The target was a DUF3168 domain-containing protein from Pseudonocardiaceae.

Target sequence, possibly a single domain: MRTVSEAAQQIETALKTVDKLRLYQLDDDDIDPPGLVLGPPQLTWDGYGPAPTTATFLVFLVVAVDERALERLWQFVGPVAAALDTVQDAVVQSADPGAYPAGSQNLPCYSLSVEVSL

Starting nanobody (VHH), numbered sequentially rather than by an antibody scheme: EVQLVESGGGLVQPGGSLRLSCAASGYTGIFDFTGWYRQAPGKGREFVAAIILGDILFYADSVKGRFTISRDNSKNTVYLQMNSLRAEDTAVYYCAARDYSEDEDDYWGQGTQVTVSS

Folding the sequences together gives this model.
């Protein structure tokens, strides 16, 4: 059993192992792609206790906008998912394509949904 | 044989507008990436705008709010509406496309000149 904060630290530690991808803070406007951003988790209570039982994190994999953007996203999404799989009781649920707002511009991204049992 | 043909370039005064077209021939599908680049004399090629995976739109900071990219799938044509043109927008504009599912090379048009001058 672990706290939300402990789970977040484990996710961050795993993401920092991914080669060539720097981990940025959610409100960072000066992203040099490619990179990763860890969003706050959605918390779920499946029991009657005061502590949440599941945390679902969003991990944004962002790349520069050019004709190779999808190639880079597909190149990196596997290594990112593999790193997240090293976290105890974490499951990558999905990776959805989209746009990540970085200051005044959007960057191509995958948003990975990672469910962690607490 | 796949060909991309740009049109709509020309000479315009500052504050004016132009609409560029990029028509694809010899290709009946929908590209995974379609976008516009530009190159001013003595400068490197610069990203302008793109449509990636369906209808996710991306713009360079220098053109955001002034340029709009759009697509007409029935005509296999991508447009770049350029408003509030500035001298800095003077360049040759190139259309580029890529279909990752077909493992084909990048396709590039030959370019259309845009000149913003009083």
């Amino acid at each position: 059993m672990r706290t939300v904060s402990e789970a977040a630290q484990q996710i961050e530690t795993a993401l920092k192992t991914v080669d060539k991808l720097r981990l940025y803070q959610l409100d960072d406007d000066d992203i040099d792609p490619p990179g990763l951003v860890l969003g706050p988790p959605q918390l779920t209570w499946d029991g009657y206790g005061p502590a949440p039982t599941t945390a679902t994190f969003l991990v944004f994999l962002v790349v520069a906008v050019d004709e190779r953007a999808l190639e880079r996203l597909w190149q990196f999404v596997g290594p990112v998912a593999a790193a997240l799989d090293t976290v105890q009781d974490a499951v990558v649920q999905s990776a959805d394509p989209g746009a990540y707002p970085a200051g005044s511009q959007n960057l191509p991204c995958y948003s990975l949904s990672v469910e962690v049992s607490l | 044989e796949v060909q991309l043909v740009e049109s709509g370039g020309g000479l315009v005064q500052p504050g004016g507008s132009l609409r560029l077209s990029c028509a694809a021939s010899g290709y009946t599908g929908i590209f995974d990436f379609t976008g516009w680049y530009r190159q001013a004399p003595g400068k490197g090629r610069e990203f302008v705008a793109a449509i990636i995976l369906g209808d996710i739109l991306f713009y360079a900071d220098s053109v955001k709010g002034r340029f709009t990219i759009s697509r007409d799938n029935s005509k296999n044509t991508v447009y770049l509406q350029m408003n509030s043109l500035r001298a800095e927008d003077t360049a040759v504009y190139y259309c580029a496309a890529r279909d990752y599912s077909e493992d084909e090379d990048d396709y590039w048009g030959q370019g259309t000149q845009v000149t913003v001058s009083s």

Every structure and outcome here was a computer prediction, and none was measured at the bench.

## Design 1: binder Tyr59

We began with glycine in place of Tyr59, in CDR2. It was predicted to hurt binding severely. The tyrosine had only grazed target Gln105, yet the variant could not be placed reliably on the target. So faint a contact did not explain the loss; glycine may have loosened the strand carrying the binder's neighbouring Phe58.

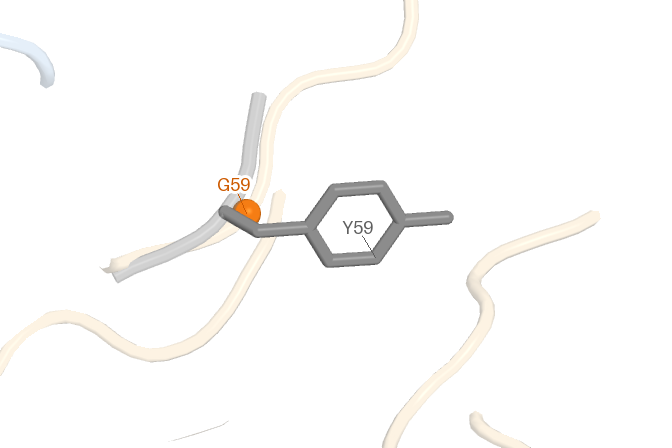
Glycine (orange) in place of binder Tyr59 (gray), laid onto the earlier design's pose, with target residues (blue in other close-ups) too distant to be drawn. Only one of the repeated predictions is pictured each time, with dashes for its possible hydrogen bonds; only those that persist from model to model count as bonds in the text.

## Design 2: binder Phe33

The mutation examined here was isoleucine in place of Phe33, in CDR1: predicted binding worsened sharply. The phenyl ring had rested against target Asp66 and Glu67, and with isoleucine no trustworthy complex emerged. A flat ring plausibly covered this stretch of target loop better than a shorter, branched side chain could.

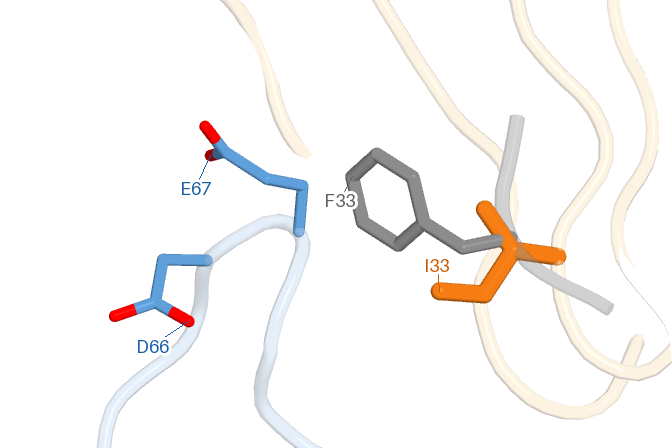
Isoleucine in place of binder Phe33, beside target Asp66 and Glu67.

## Design 3: binder Phe58

Introduced into CDR2, methionine in place of Phe58 was a major setback for modelled binding. Phenylalanine had lain across target Val65, Ala99, Asn106, Leu107 and Pro108, a largely nonpolar patch, whereas the variant's position was uncertain. Methionine is also hydrophobic, so the result suggested that the ring's breadth and rigidity mattered.

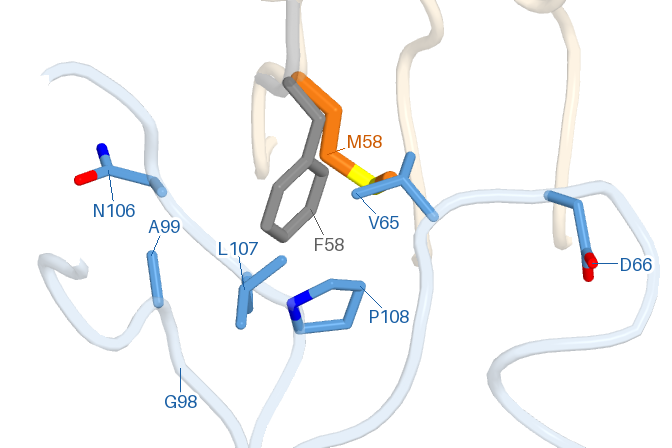
Methionine in place of binder Phe58, overlaid on the earlier pose near target Val65, Ala99, Asn106, Leu107 and Pro108.

## Design 4: binder Phe33

By the model's reckoning, the variant with serine in place of Phe33 was a far weaker binder than the running best. It found no dependable fit, so there were no new contacts to inspect. Small, polar serine presumably could not supply the surface that the ring had offered to target Asp66 and Glu67.

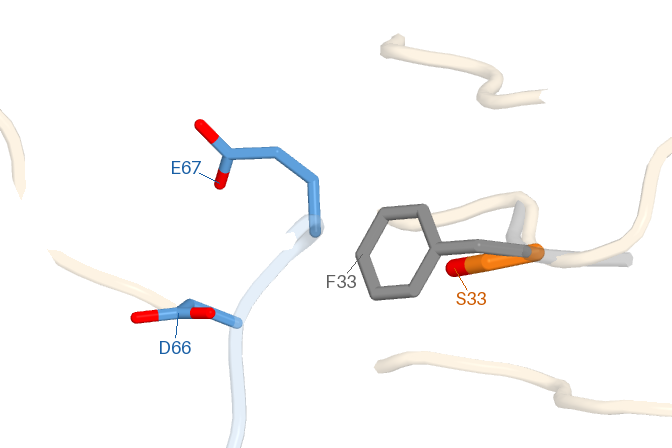
Serine in place of binder Phe33, overlaid on the earlier pose next to target Asp66 and Glu67.

## Design 5: binder Phe33

With tryptophan in place of Phe33, computed binding deteriorated greatly relative to the running best. The side chain facing target Asp66 and Glu67 was still aromatic, but the complex could no longer be modelled with confidence. Aromatic character alone was apparently insufficient, and the larger indole may not have fitted where a phenyl ring did.

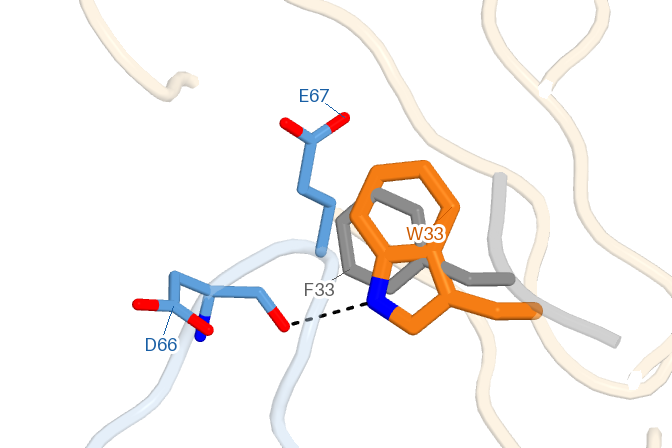
Tryptophan in place of binder Phe33, with target Asp66 and Glu67.

## Design 6: binder Ile52

We turned to phenylalanine in place of Ile52, in CDR2. It was predicted to hurt binding badly. Isoleucine had made a nonpolar contact with Leu70 on a target helix, and the variant had no credible placement. One possible reading was that the ring crowded a space suited to a smaller residue. The starting design remained the running best.

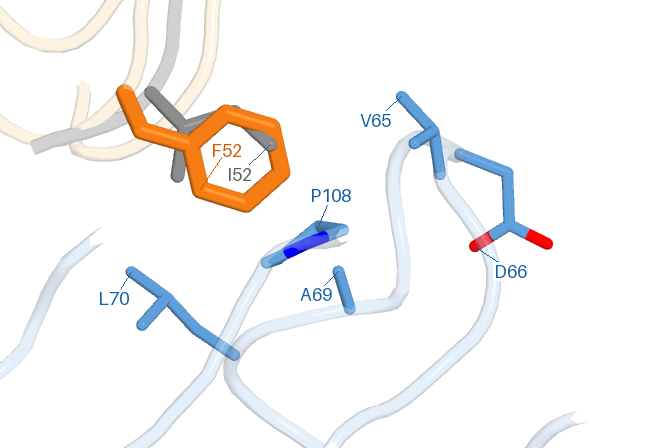
Phenylalanine in place of binder Ile52, among target Val65, Asp66, Ala69, Leu70 and Pro108.

## Design 7: binder Asp106

This design concerned threonine in place of Asp106, in CDR3: predicted binding improved. Aspartate had formed a salt bridge with target Arg68, but it had also held a negative charge close to target Glu67. Threonine gave up the bridge and settled against Glu67. Exchanging repulsion for a neutral contact seemed to be worth more than the lost ion pair. The mutation was carried forward in the new running best.

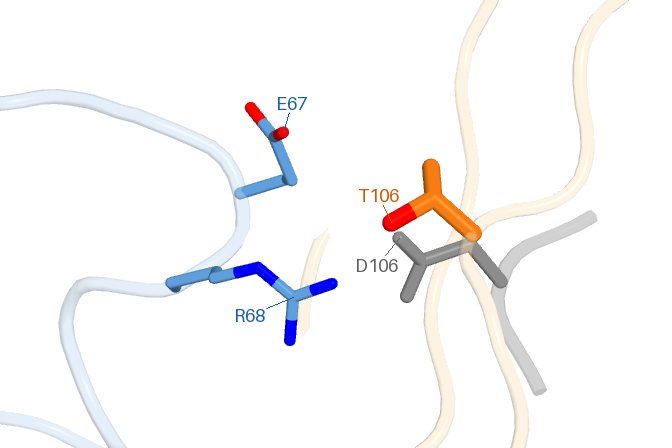
Threonine in place of binder Asp106, near target Glu67 and Arg68.

## Design 8: binder Thr106

Introduced into that background, glycine in place of Thr106 was a large setback for expected binding. Threonine had leaned on target Glu67, and without it the binder's placement became unreliable. Glycine is uncharged too, so neutrality was evidently not enough. The position probably needed a side chain, either to touch the target or to restrain the CDR3 backbone. Thr106 stayed.

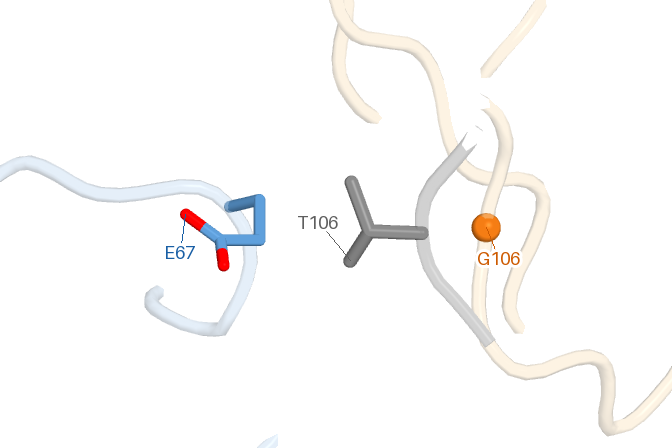
Glycine in place of binder Thr106, beside target Glu67.

## Design 9: binder Leu53

As modelled, the variant with aspartate in place of Leu53, in CDR2, was a weaker binder than the running best. Leucine had spanned target Leu70 in the helix and Pro97 in a strand, while aspartate reached only Leu70. A short, charged side chain was probably a poor match for this nonpolar surface, which offered little to repay the cost of stripping water from a carboxylate.

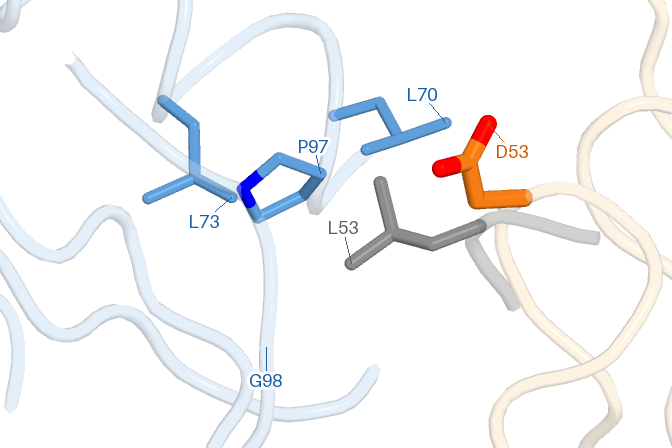
Aspartate in place of binder Leu53, facing target Leu70, Leu73, Pro97 and Gly98.

## Design 10: binder Leu53

With phenylalanine in place of Leu53, computed binding improved relative to the running best. The ring kept leucine's contacts with target Leu70 and Pro97 and extended to Leu73 and Pro108. It appeared to fill a hydrophobic space between the target's helix and strands more completely. The running best now carried both Phe53 and Thr106.

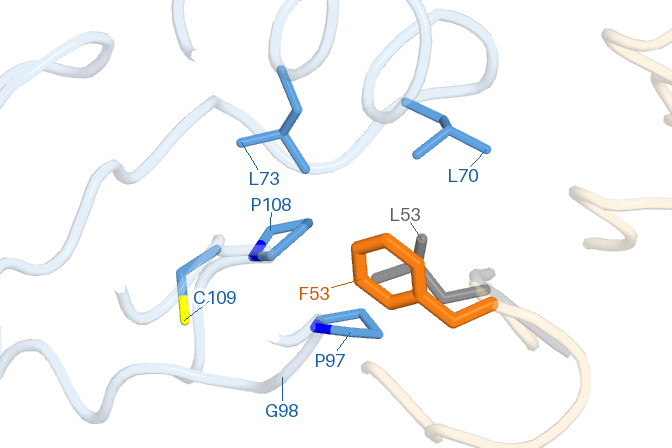
Phenylalanine in place of binder Leu53, among target Leu70, Leu73, Pro97 and Pro108.

## Design 11: binder Phe58

Next came histidine in place of Phe58. It was predicted to do great harm to binding. Where phenylalanine had covered the target patch around Val65, Leu107 and Pro108, histidine yielded no convincing complex. It retained a flat ring, but a smaller and more polar one, which likely suited these nonpolar neighbours poorly.

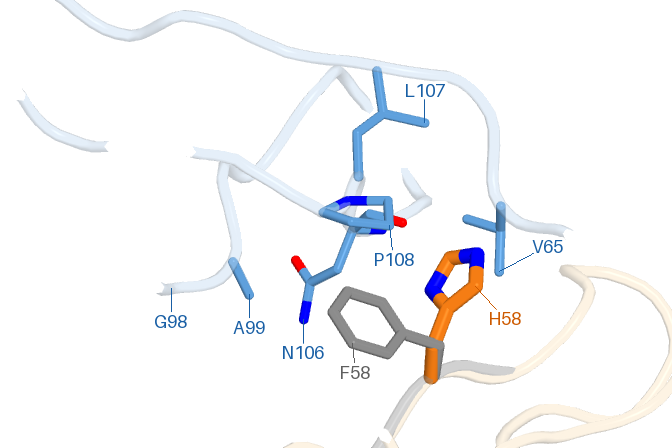
Histidine in place of binder Phe58, superimposed on the earlier pose by target Val65, Ala99, Asn106, Leu107 and Pro108.

## Design 12: binder Phe33

The mutation at issue was arginine in place of Phe33: modelled binding became far worse. A positive charge might have seemed a natural partner for target Asp66 and Glu67, which the ring had touched, but no reliable arrangement was found. The shape of the side chain seemed to count for more here than complementary charge.

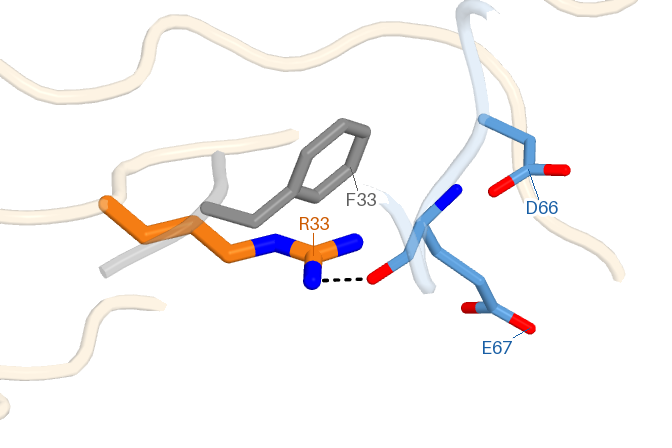
Arginine in place of binder Phe33, next to target Asp66 and Glu67.

## Design 13: binder Phe53

Introduced into the running best, valine in place of Phe53 was a severe setback for predicted binding. The ring had linked target Leu70 and Leu73 with Pro97 and Pro108, and the valine variant could not be positioned with any certainty. Valine is hydrophobic but short. Taken with aspartate, leucine and phenylalanine, it suggested that this site rewarded reach, and that nonpolar character alone would not do.

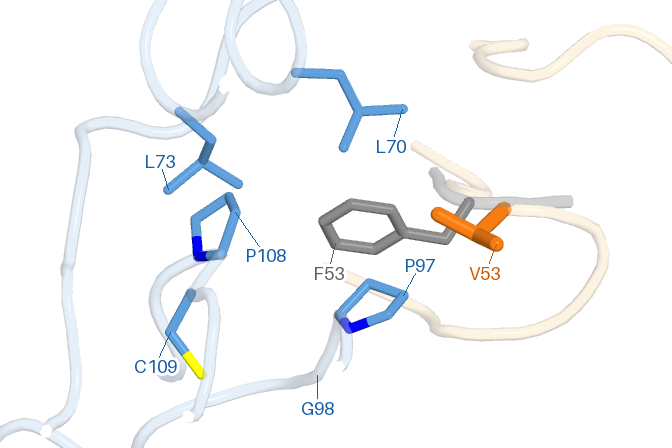
Valine in place of binder Phe53, facing target Leu70, Leu73, Pro97 and Pro108.

## Design 14: binder Phe58

By the model's estimate, the variant with leucine in place of Phe58 was a much weaker binder than the running best. The ring's broad contact with target Val65, Ala99 and Asn106 through Pro108 gave way to an ill-defined complex. Like methionine, leucine preserved hydrophobicity without a flat face, strengthening the inference that this patch favored both.

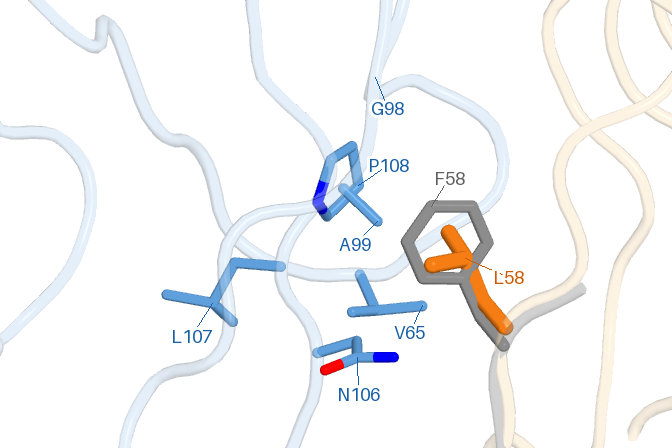
Leucine in place of binder Phe58, with target Val65, Ala99, Asn106, Leu107 and Pro108.

## Design 15: binder Phe58

With glycine in place of Phe58, expected binding deteriorated steeply relative to the running best. The mutation removed the whole side chain from the target patch around Val65 and Pro108, and no dependable binding mode remained. Lost packing was the simplest interpretation, though added backbone flexibility could have contributed. Phe58 was retained.

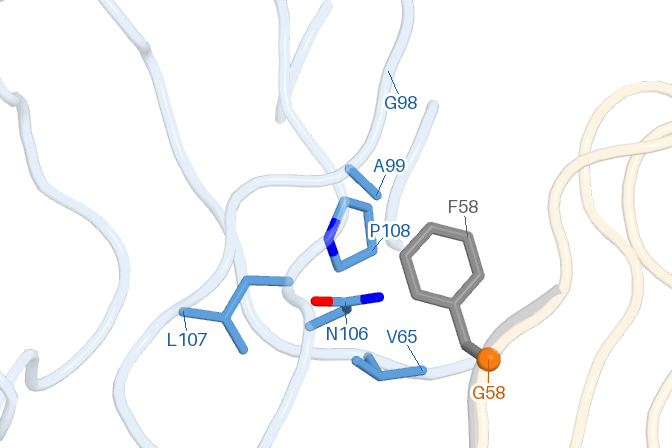
Glycine in place of binder Phe58, laid onto the earlier pose beside target Val65, Ala99, Asn106, Leu107 and Pro108.

## Design 16: binder Tyr100

We then considered serine in place of Tyr100, in CDR3. It was predicted to help binding greatly. In the running best, tyrosine had hydrogen-bonded to the backbone of target Glu67, Ala69 and Leu70, and had pressed against Glu67, Arg68, Leu70, Glu71 and Trp74. Serine touched only target Leu70 and Trp74, so its own contacts did not explain the gain.

Elsewhere, however, binder Asp105 gained a salt bridge with target Arg68, binder Arg98 came to rest against that same arginine, and binder Phe53 reached target Gly98. Removing the bulky ring may have let the surrounding loops seat more favorably. Ser100 joined Phe53 and Thr106 in the running best.

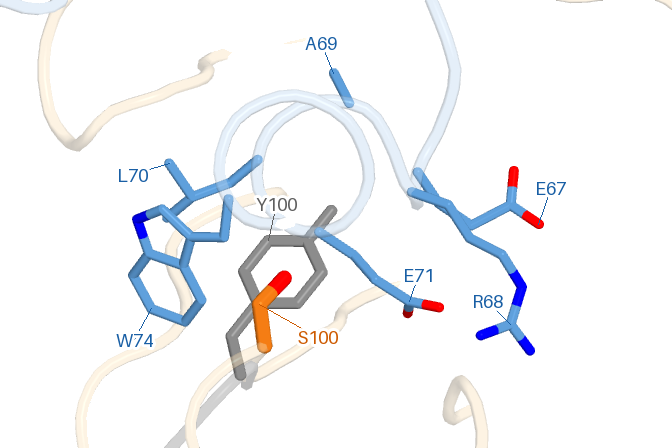
Serine in place of binder Tyr100, alongside target Glu67 through Glu71 and Trp74.

## Design 17: binder Phe33

This design concerned isoleucine in place of Phe33, now in the updated background: computed binding worsened greatly. This time the new contacts could be inspected. Isoleucine kept contact with target Glu67, lost Asp66 and picked up Leu70.

Binder Ile52 also gained contact with target Leu70, and binder Trp108 with target Glu67. Against that, binder Tyr37 lost a hydrogen bond to target Glu67, and binder Phe53 parted from target Gly98 and Pro108. These scattered changes suggested that the ring of binder Phe33 helped align the wider interface. The mutation was discarded.

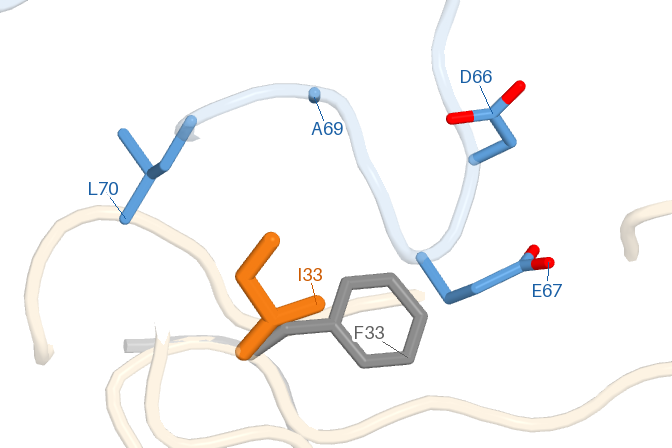
Isoleucine in place of binder Phe33, near target Asp66, Glu67, Ala69 and Leu70.

## Design 18: binder Ser101

Introduced into CDR3, alanine in place of Ser101 was a roughly neutral change for predicted binding. Both residues merely brushed target Trp74, so the serine hydroxyl seemed to contribute little at this edge of the interface. The running best kept Ser101.

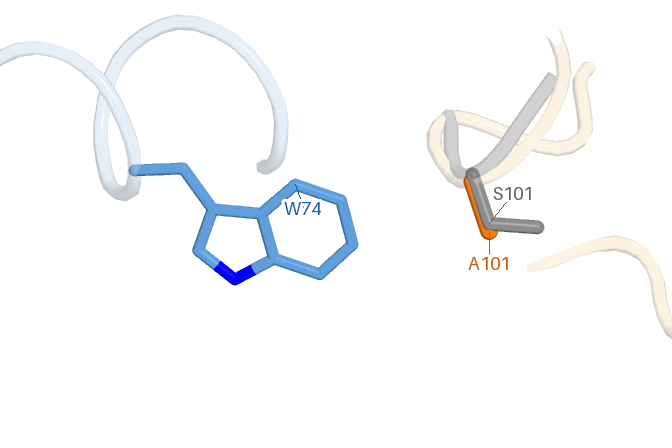
Alanine in place of binder Ser101, beside target Trp74.

## Design 19: binder Arg98

By the model's reckoning, the variant with glutamate in place of Arg98, in CDR3, was a far weaker binder than the running best. Arginine had formed a salt bridge with target Glu71 and lain against target Glu67 and Arg68, despite sharing the latter's charge. Glutamate lost those contacts and put a negative charge near Glu71.

Binder Glu104 also ended up near target Glu71, and the bridge from binder Asp105 to target Arg68 broke. Binder Phe53 and Ser100 lost touch with target Gly98 and Leu70, respectively, while binder Ile52 gained contact with target Leu70 and Pro108. Turning an attraction into a repulsion had probably displaced CDR3. Arg98 stayed.

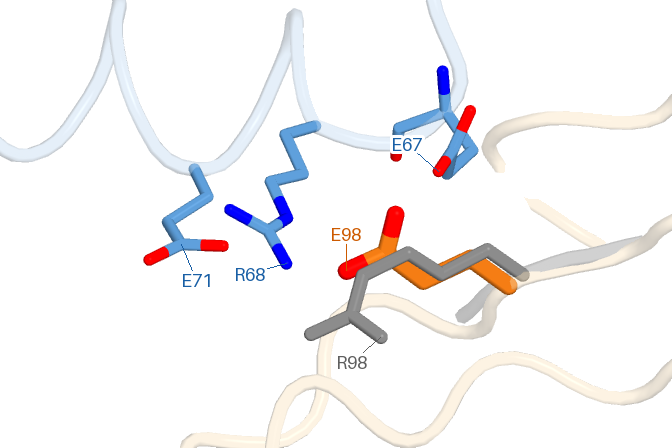
Glutamate in place of binder Arg98, with target Glu67, Arg68 and Glu71.

## The best design

Design 16 was the best overall, with far better predicted binding than the start. It carried phenylalanine in place of Leu53, serine in place of Tyr100 and threonine in place of Asp106.

Final sequence: EVQLVESGGGLVQPGGSLRLSCAASGYTGIFDFTGWYRQAPGKGREFVAAIIFGDILFYADSVKGRFTISRDNSKNTVYLQMNSLRAEDTAVYYCAARDSSEDEDTYWGQGTQVTVSS

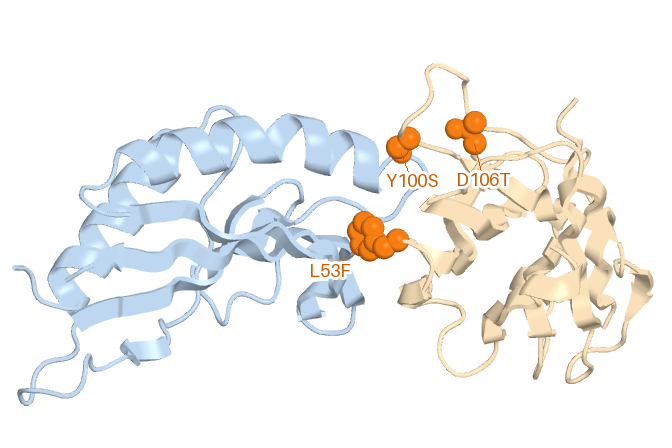
The whole final complex, with the target in pale blue, the binder in pale orange and the side chains that differ from the start as orange spheres.

## What the predictions favored

On the target's nonpolar surface, the predictions favored phenylalanine at binder positions 53 and 58. Phe53 reached from the helix at target Leu70 and Leu73 to the strands at Pro97 and Pro108, and binder Phe58 covered the patch around target Val65 and Leu107. Phenylalanine was also preferred at binder position 33, against target Asp66 and Glu67, over every alternative tried.

Around the charged target residues Glu67, Arg68 and Glu71, the favored CDR3 had arginine at 98, small serine at 100 and neutral threonine at 106, with its Asp105 pairing with target Arg68. The framework contributed too, although these positions were never varied: binder Tyr37 hydrogen-bonded to target Glu67, binder Phe47 touched target Val65, and binder Asp61 and Lys64 hydrogen-bonded to target Ser104.

Binder position 101 accepted either serine or alanine. Elsewhere in the binder, the predictions argued against replacing Phe33 or Phe58, shortening the side chain at 53, putting phenylalanine at 52 or keeping tyrosine at 100, placing an acidic residue at 98 or 106, and introducing glycine at 59 or 106.